# A minibinder for a DJ-1/PfpI family protein

The target is a DJ-1/PfpI family protein from Mycoplasmatota.

Target sequence: MSSVKSKLLVLVLDDFQDYELVAVTTTLERAKTFDEIVFFNPNESREYVGQYGIVKITTRKKIENWSNYGAIFIPGGKGVSALKNDSKSKELIERFIHEDKWVFAICDAPNVLYTQRVFDKDIIYSAYPSDYQKGKGYRKRNNITKWEKIITGKSALVSVDFALEIIQEIQGENVKNEILDALKG

Starting minibinder: EFFTEAERELIRLSRKLESRERREYRRRYRALVERGGITDEELAELIAEVSERLARRAAEREERR

Here is the predicted structure of the unmutated complex.
């Protein structure tokens, strides 16, 4: 085991999908997939409110050491459309891709990341079947798709399965099954 | 800023590579960053290698026409 544990950065935008953010992050927290889950927006540190107004997240002011972050998660929601005009957030995600780190994106987030050319053109991905331009690699019928170190999920409904896929890829099938059993009760 | 200008250049060039090659260079880049940072010389070497790889592929496509 390395002496430095990996952390998960969660990109928080206005109008993020409340359910997706909570279901994914709490499932990963239960599994201890990462030693810390950090909520962040590179433009402004403040309280962000989900699109349903149910979940409020206060973001971290500053990231001290980027090398400690091995993964970034981009929740969906109507707020992901703001990425179109958000160069800082796009560059942040690009940094994770270029450094061969994990990237997790769900619902409309993969659509926006594809159309904004944050994802490589040849990506194979799942995404919400919205009106966004789709790439050749779009897999309408796949609930979850892993391509290299990018894991994408179709919709809010698959949030728990999406998190379980992340757990399986990082911690193995036995850990994933333990967490699934615990979630079932 | 999340990237220097040289890093942006490497990104632009590497995105033109075939997927397997592109991932190889990203893994090498990450290894250098994790060592404690990438030097200007190391970054220039990566840029030169990717540029040469792209030039070779372009020449191969021209030959096949």
């Amino acid at each position: 085991m390395s002496s430095v544990k990996s952390k998960l950065l969660v990109l928080v935008l206005d109008d993020f999908q409340d359910y997706e953010l909570v279901a994914v992050t709490t499932t990963l927290e239960r599994a201890k997939t990462f030693d810390e889950i950090v909520f962040f927006n590179p433009n402004e540190s403040r309280e962000y409110v989900g699109q349903y107004g149910i979940v409020k997240i206060t973001t971290r002011k500053k990231i001290e050491n980027w090398s400690n972050y091995g993964a970034i998660f981009i929740p969906g929601g109507k707020g992901v459309s703001a990425l179109k005009n958000d160069s800082k957030s796009k560059e942040l995600i690009e940094r994770f891709i270029h450094e061969d780190k994990w990237v997790f994106a769900i619902c409309d987030a993969p659509n926006v990341l594809y159309t904004q050319r944050v994802f490589d053109k040849d990506i194979i991905y799942s995404a919400y079947p919205s009106d966004y331009q789709k790439g050749k690699g779009y897999r309408k019928r796949n609930n979850i798709t892993k391509w290299e170190k990018i894991i994408t999920g179709k919709s809010a409904l698959v949030s728990v399965d999406f998190a379980l896929e992340i757990i399986q890829e990082i911690q193995g099938e036995n850990v994933k099954n333990e967490i699934l059993d615990a979630l079932k009760g | 800023e999340f990237f220097t200008e040289a890093e942006r250049e490497l990104i632009r060039l590497s995105r033109k590579l075939e997927s397997r090659e592109r991932r190889e260079y990203r893994r090498r880049y990450r290894a250098l960053v994790e060592r404690g940072g990438i030097t200007d010389e190391e970054l220039a070497e990566l840029i030169a290698e990717v540029s040469e790889r792209l030039a070779r592929r372009a020449a191969e496509r021209e030959e096949r026409r």

All structures and effects described here are model-based predictions, untested by experiment.

## The N-terminal loop and the two contacting helices

Replacing the binder's F2 and L10, as F2M and L10R, leaves it a much weaker binder in prediction. In the starting design, loop residue F2 nestles among target P42, W66, K88, E91 and L92, while L10 in helix 1 rests against target H98. The variant has no reliable bound structure. Losing the aromatic ring or putting a charge beside H98 could each be responsible.

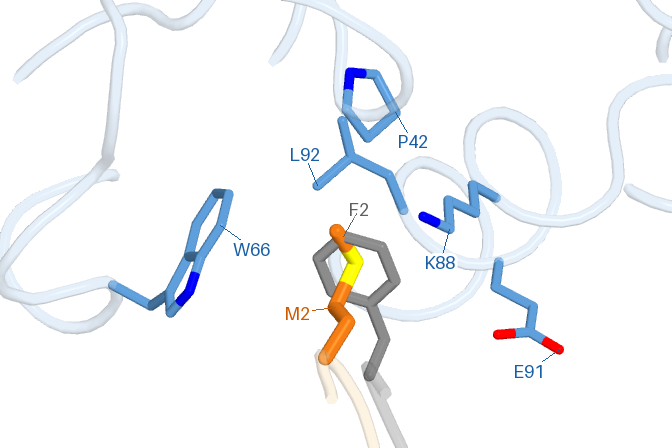
F2M near target P42, W66 and L92, with the old side chain gray, the new one orange and target residues blue. These views use one predicted model apiece and draw its polar contacts as dashes; some don't hold up in repeat predictions, and the text doesn't count them.

Next to the starting design, the Y29F and R30K variant is predicted to bind about equally well. In helix 2, F29 keeps the tyrosine's contacts with target H98 and E99 and adds R95. K30 still hydrogen-bonds to the target's D100 backbone and still holds a positive charge near K149, but leaves K101. These conservative replacements are not kept.

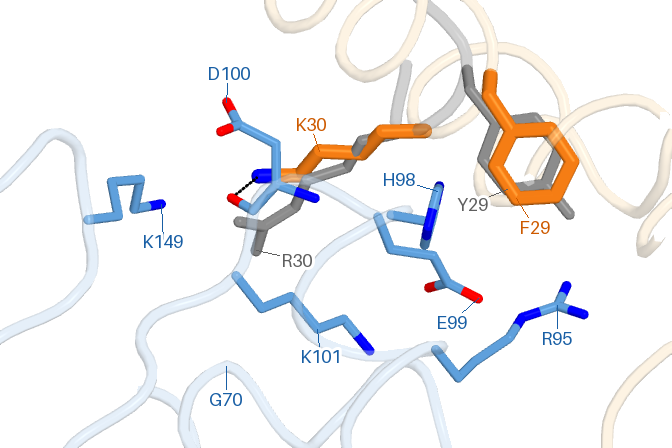
Y29F and R30K with target R95, H98, E99, D100 and K149.

With R8Y and Y29H, the binder appears in the model to bind far less tightly. R8 in helix 1 had formed a salt bridge with target E91, which tyrosine cannot do, and histidine offers target H98 and E99 a smaller, more polar ring than Y29 did. No dependable pose emerges to tell these possible costs apart.

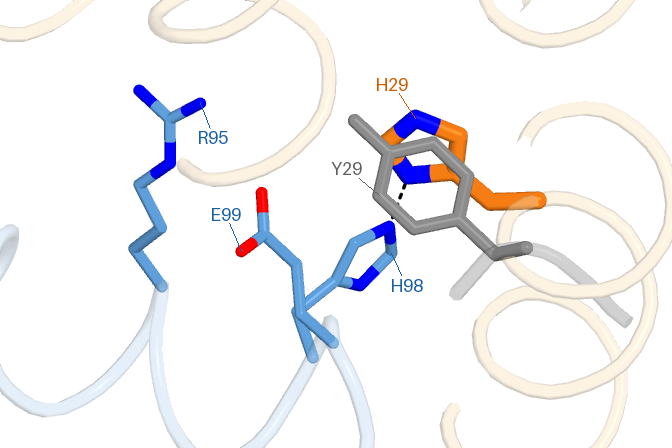
Y29H beside target R95, H98 and E99.

On this prediction, E1S and Y29F would make binding stronger. The binder's E1 sat close to target E91, acid against acid, whereas S1 hydrogen-bonds to it. F29 again adds target R95, and the binder's F2 gains a backbone hydrogen bond to E91 while leaving K88. Since Y29F brought no net gain alongside R30K, relief of repulsion is a plausible explanation, though not an isolated one. Both replacements are carried forward.

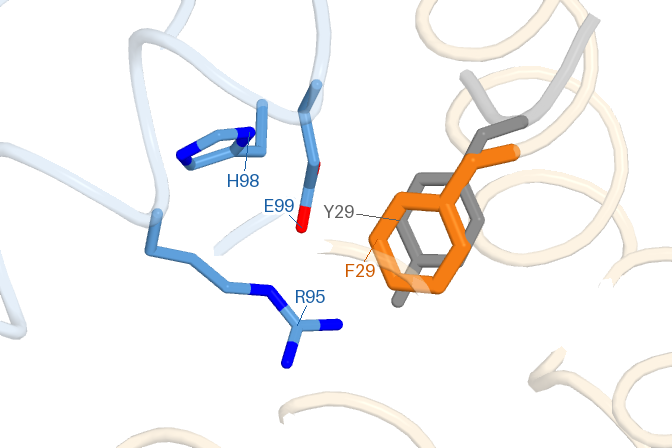
Y29F beside target R95, H98 and E99.

## Around target E91, R95 and D120

There is reason to expect that F3W and R15F make binding much weaker than in the best design so far. In the loop, W3 preserves the contacts with target E91, E94 and R95 and extends to H98. In helix 1, however, F15 merely leans against target D120, where arginine made a salt bridge and also hydrogen-bonded to the R117 and F119 backbone. That polar network seems the likelier loss, although the binder's F29 also parts from R95.

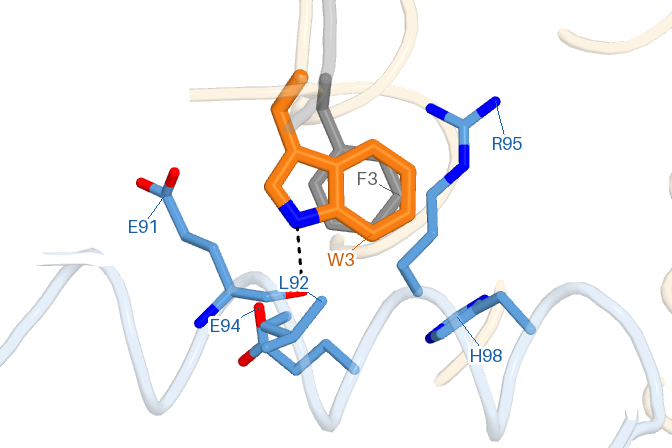
F3W among target E91, E94, R95 and H98.

The F3Y and E34A variant's predicted grip on the target is far looser than before. Y3 hydrogen-bonds to target E99 and stays against R95, but leaves E91 and E94. The binder's F2 loses target P42 and its backbone bond to R95, and the salt bridge from binder E7 to R95 disappears. E34 in helix 2 only grazed target S67, so a loop displaced by the new hydroxyl is the more natural reading.

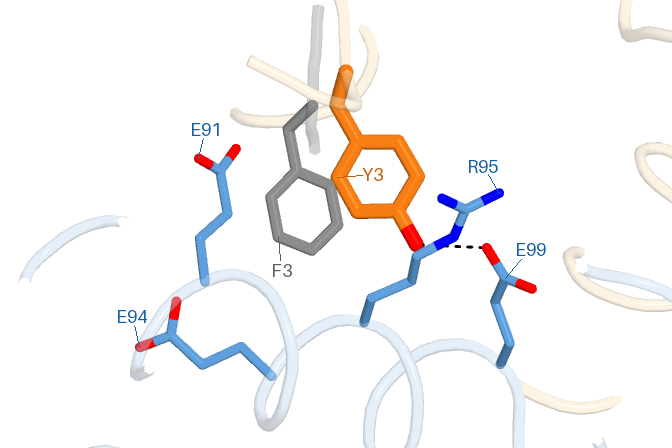
F3Y with target E91, E94, R95 and E99.

F3A with R22E leaves a much weaker binder by prediction, with no trustworthy pose. Alanine removes the ring that lay across target E91, E94 and R95. In helix 2, R22 had paired with target D120 and D122, which would be expected to repel a glutamate. Either replacement could account for the result.

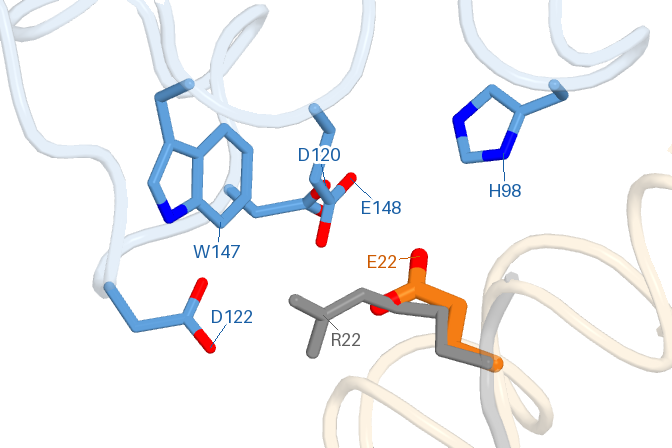
R22E near target D120 and D122, with the variant laid onto the earlier design's pose.

## Helix 2 and the loop at the binder's tip

Next to the best design so far, the E5P and R30G variant is predicted to bind better. Position 5 makes no lasting target contact as either residue, though proline may steady the start of helix 1. G30 gives up the arginine's hold on target E99, D100 and K101, only brushing E99, but it also removes a positive charge near K149, which R30K had retained. The binder's V33 now settles against E99. Both replacements are kept, with the credit unresolved.

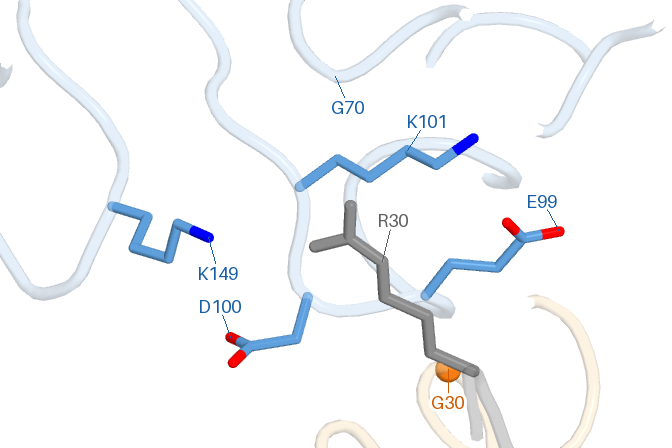
R30G near target E99, D100, K101 and K149.

With S1E and R26Y, the modelled binder appears to bind less tightly. The restored E1 finds a salt bridge with target K88. Y26 in helix 2 still lies against target I97 and H98, but trades arginine's salt bridge with D120 for hydrogen bonds to H98 and D120, and the binder's F29 loses H98. A neutral hydroxyl may be a poor substitute for a positive charge here, although the result also fits the earlier preference for serine at position 1.

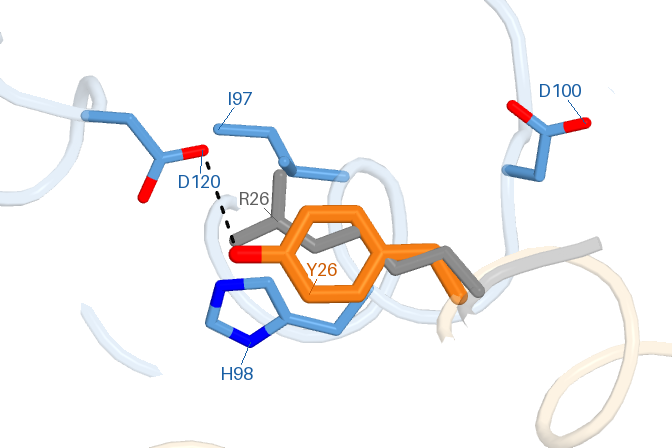
R26Y with target I97, H98 and D120.

On this prediction, F2V and R15L would make binding far weaker. V2 reaches only target E91, abandoning P42, W66, L92 and the loop's backbone hydrogen bonds. L15 scarcely meets target D120 and cannot replace arginine's salt bridge or its bond to the R117 backbone. A new hydrogen bond from binder S19 to target E148 evidently does not compensate.

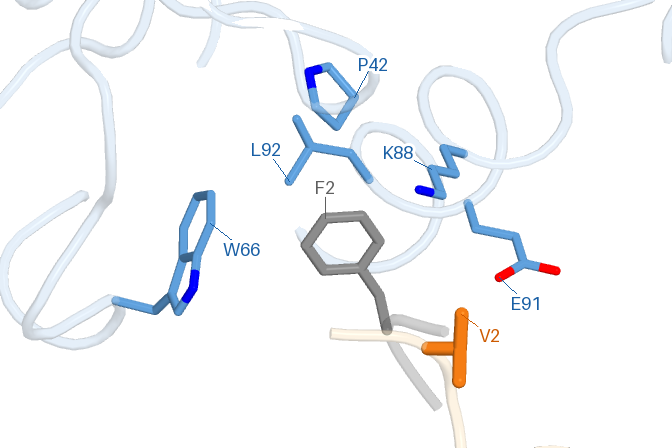
F2V among target P42, W66, E91 and L92.

There is reason to expect that F2L and R23K make binding weaker. Unlike valine, L2 keeps the backbone bonds to target E91 and R95 and touches L92, but it too misses P42 and W66, suggesting that this pocket suits a longer, flatter side chain. In helix 2, K23 retains target E148 while losing K149 and the salt bridge with D100. The binder's R27 also leaves D100.

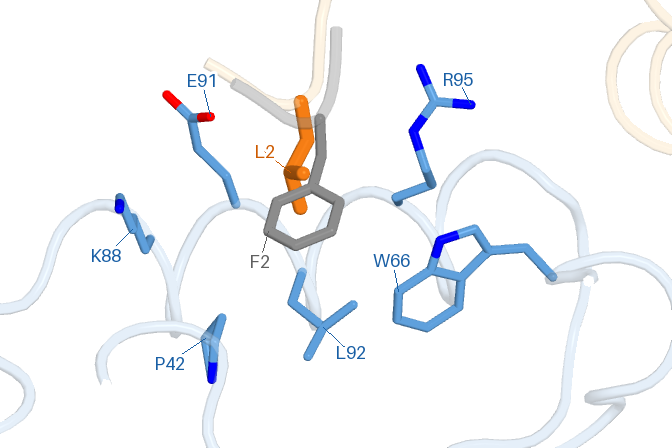
F2L among target P42, W66, E91, L92 and R95.

The F29I and V33P variant's computed grip is looser than that of the best design so far. I29 holds target H98 and E99 but falls short of R95, and P33 loses valine's contact with E99. Proline also lacks the backbone NH that a helix needs, so distortion of helix 2 may add to the lost packing.

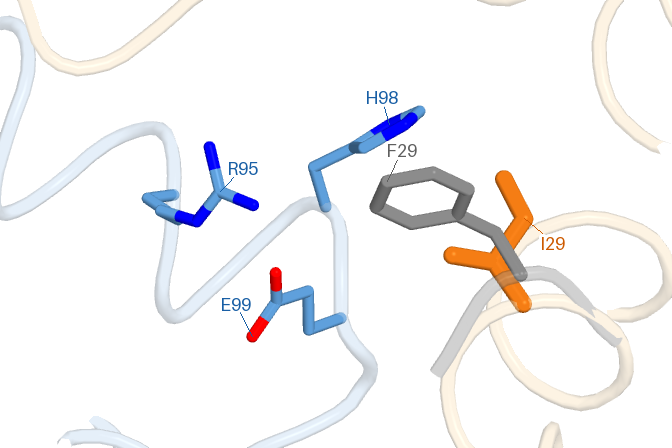
F29I beside target R95, H98 and E99.

## The acidic residues and the H98 surface

F3M with R23E leaves the binder weaker in prediction. M3 keeps target E94 and R95 but not E91. E23 forfeits the salt bridge with target D100 and places a negative charge beside E148. The binder's R22 and R26 gain salt bridges with E148, yet these apparently cannot offset the repulsion, the missing ring, or both.

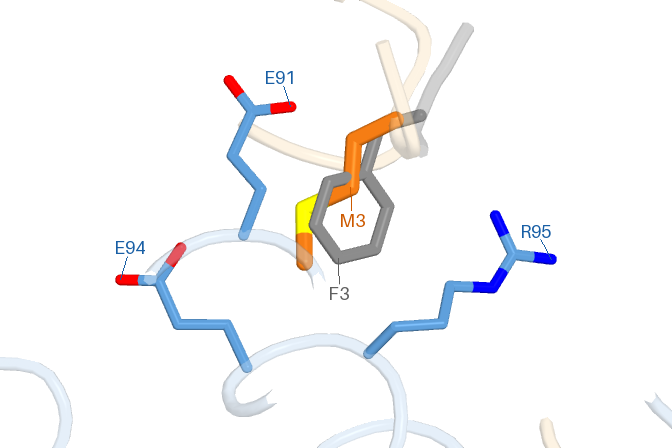
F3M with target E91, E94 and R95.

Next to the best design so far, the F2E and R26T variant is predicted to bind far worse, and its position on the target is uncertain. Glutamate would bring a charge to the largely nonpolar pocket of target P42, W66 and L92, close to acidic E91. Threonine is probably too short to span target I97 and H98, and lacks the charge with which arginine paired with D120.

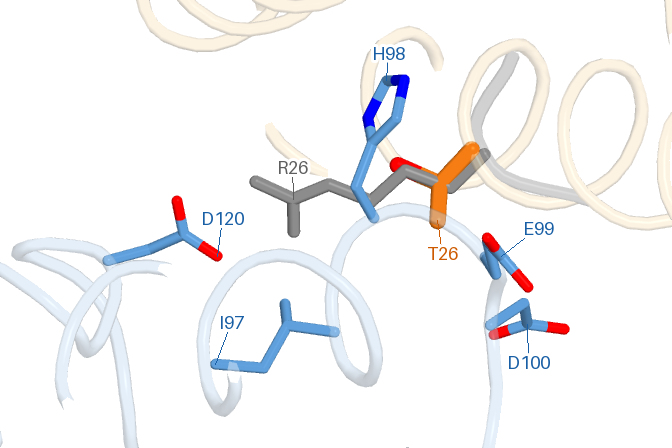
R26T near target I97, H98 and D120, with the variant laid onto the earlier design's pose.

With F3Y and R22H, the binder appears to bind far less tightly, and no convincing complex is predicted. Tyrosine at position 3 has already accompanied a disturbed loop around target R95. Histidine, short and mostly neutral, is unlikely to reproduce R22's salt bridges with target D120 and D122. Both may contribute.

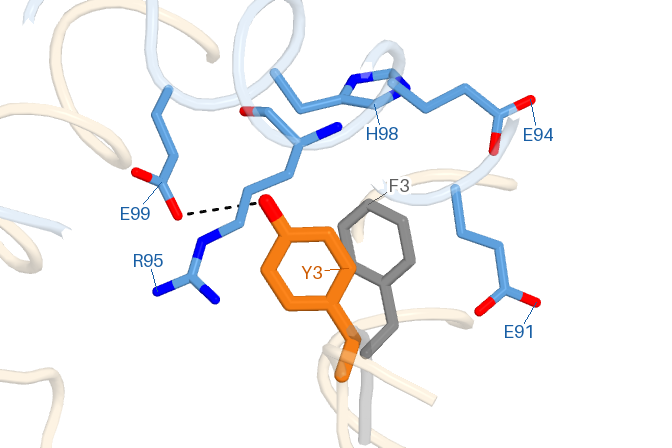
F3Y among target E91, E94, R95, H98 and E99.

## The patch at target W147 and E148

On this prediction, I11Y and S19R would make binding stronger. In helix 1, Y11 covers target E94 as well as the H98 that isoleucine touched. In helix 2, S19 had only skimmed target D122 and E148, whereas R19 lies against W147 and forms a salt bridge with E148. Arginine suits an aromatic ring beside an acid, offering both a flat surface and a charge. The binder's F3 exchanges target E91 for H98. Either replacement may drive the gain, and both are carried forward.

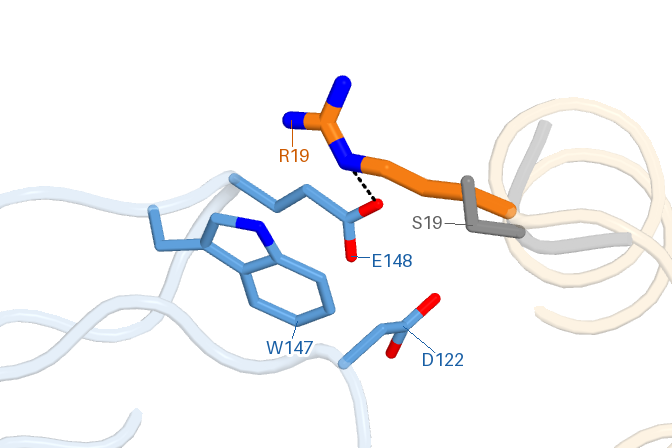
S19R with target D122, W147 and E148.

There is reason to expect that F2Y and R23Q make binding neither appreciably stronger nor weaker. Y2 preserves the contacts with target P42, W66, E91 and L92, along with the backbone bonds, and adds packing against R95. Q23 stays against target E148 but loses the D100 salt bridge. The pocket seems to accept either ring, although a gain and a loss could be cancelling. Neither replacement is kept.

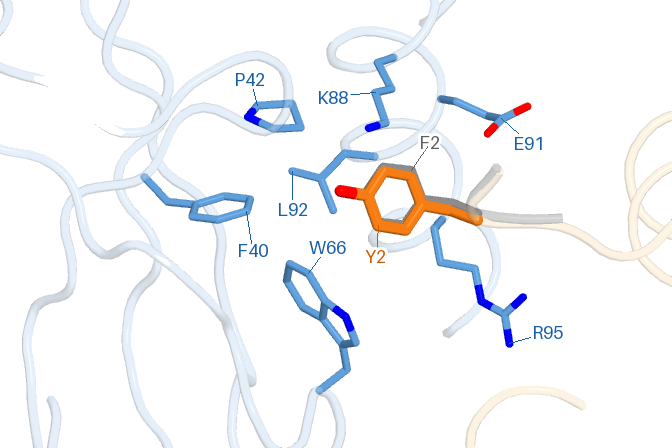
F2Y among target P42, W66, E91, L92 and R95.

The R23Q and E52A variant's predicted grip is about as tight as that of the best design so far. Q23 again keeps target E148 without the D100 salt bridge, while position 52 in helix 3 has no persistent target contact before or after. This suggests that the bridge is dispensable, at least with R19 present. These replacements are also left behind.

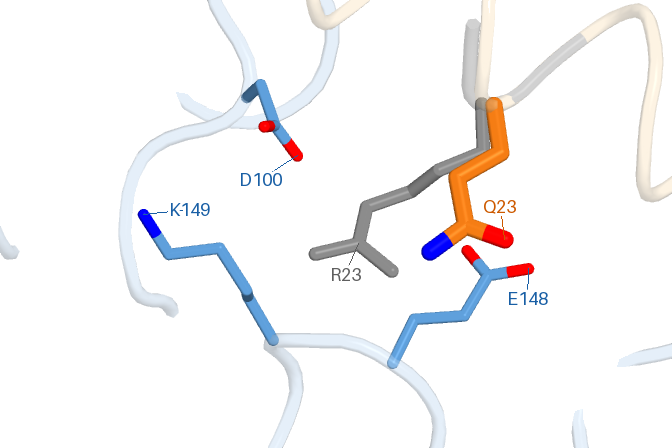
R23Q near target D100, E148 and K149.

## The interface as a whole

The best design overall carries E1S, E5P, I11Y, S19R, Y29F and R30G. It is predicted to bind far better than the starting design, with a confidently modelled interface.

Final sequence: SFFTPAERELYRLSRKLERRERREYRRRFGALVERGGITDEELAELIAEVSERLARRAAEREERR

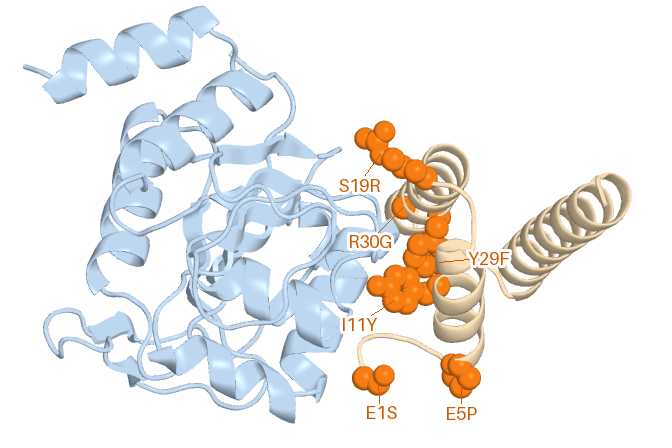
The final complex, with the target pale blue, the binder pale orange and side chains that differ from the start as orange spheres.

Because the replacements came in pairs, the preferences of single positions are inferences. The predictions favor an aromatic anchor in the binder's N-terminal loop: phenylalanine or tyrosine at position 2, against target P42, W66 and L92, and phenylalanine at position 3, against E94 and R95. Binder L10, Y11, F29 and V33 extend the packing across target H98 and its neighbors.

They also favor arginines facing the target's acids: binder R8 at E91, R15 and R26 at D120, R22 at D120 and D122, and R19 at E148 beside W147. Position 23 tolerates neutral glutamine. Small, uncharged residues appear to suit positions 1 and 30, where the starting side chains approached like charges on target E91 and K149.

The predictions argue against nonaromatic residues at position 2, departures from phenylalanine at 3, removal of the charge at 8, 15, 22 or 26, acids facing the target's acidic patch, and proline within helix 2.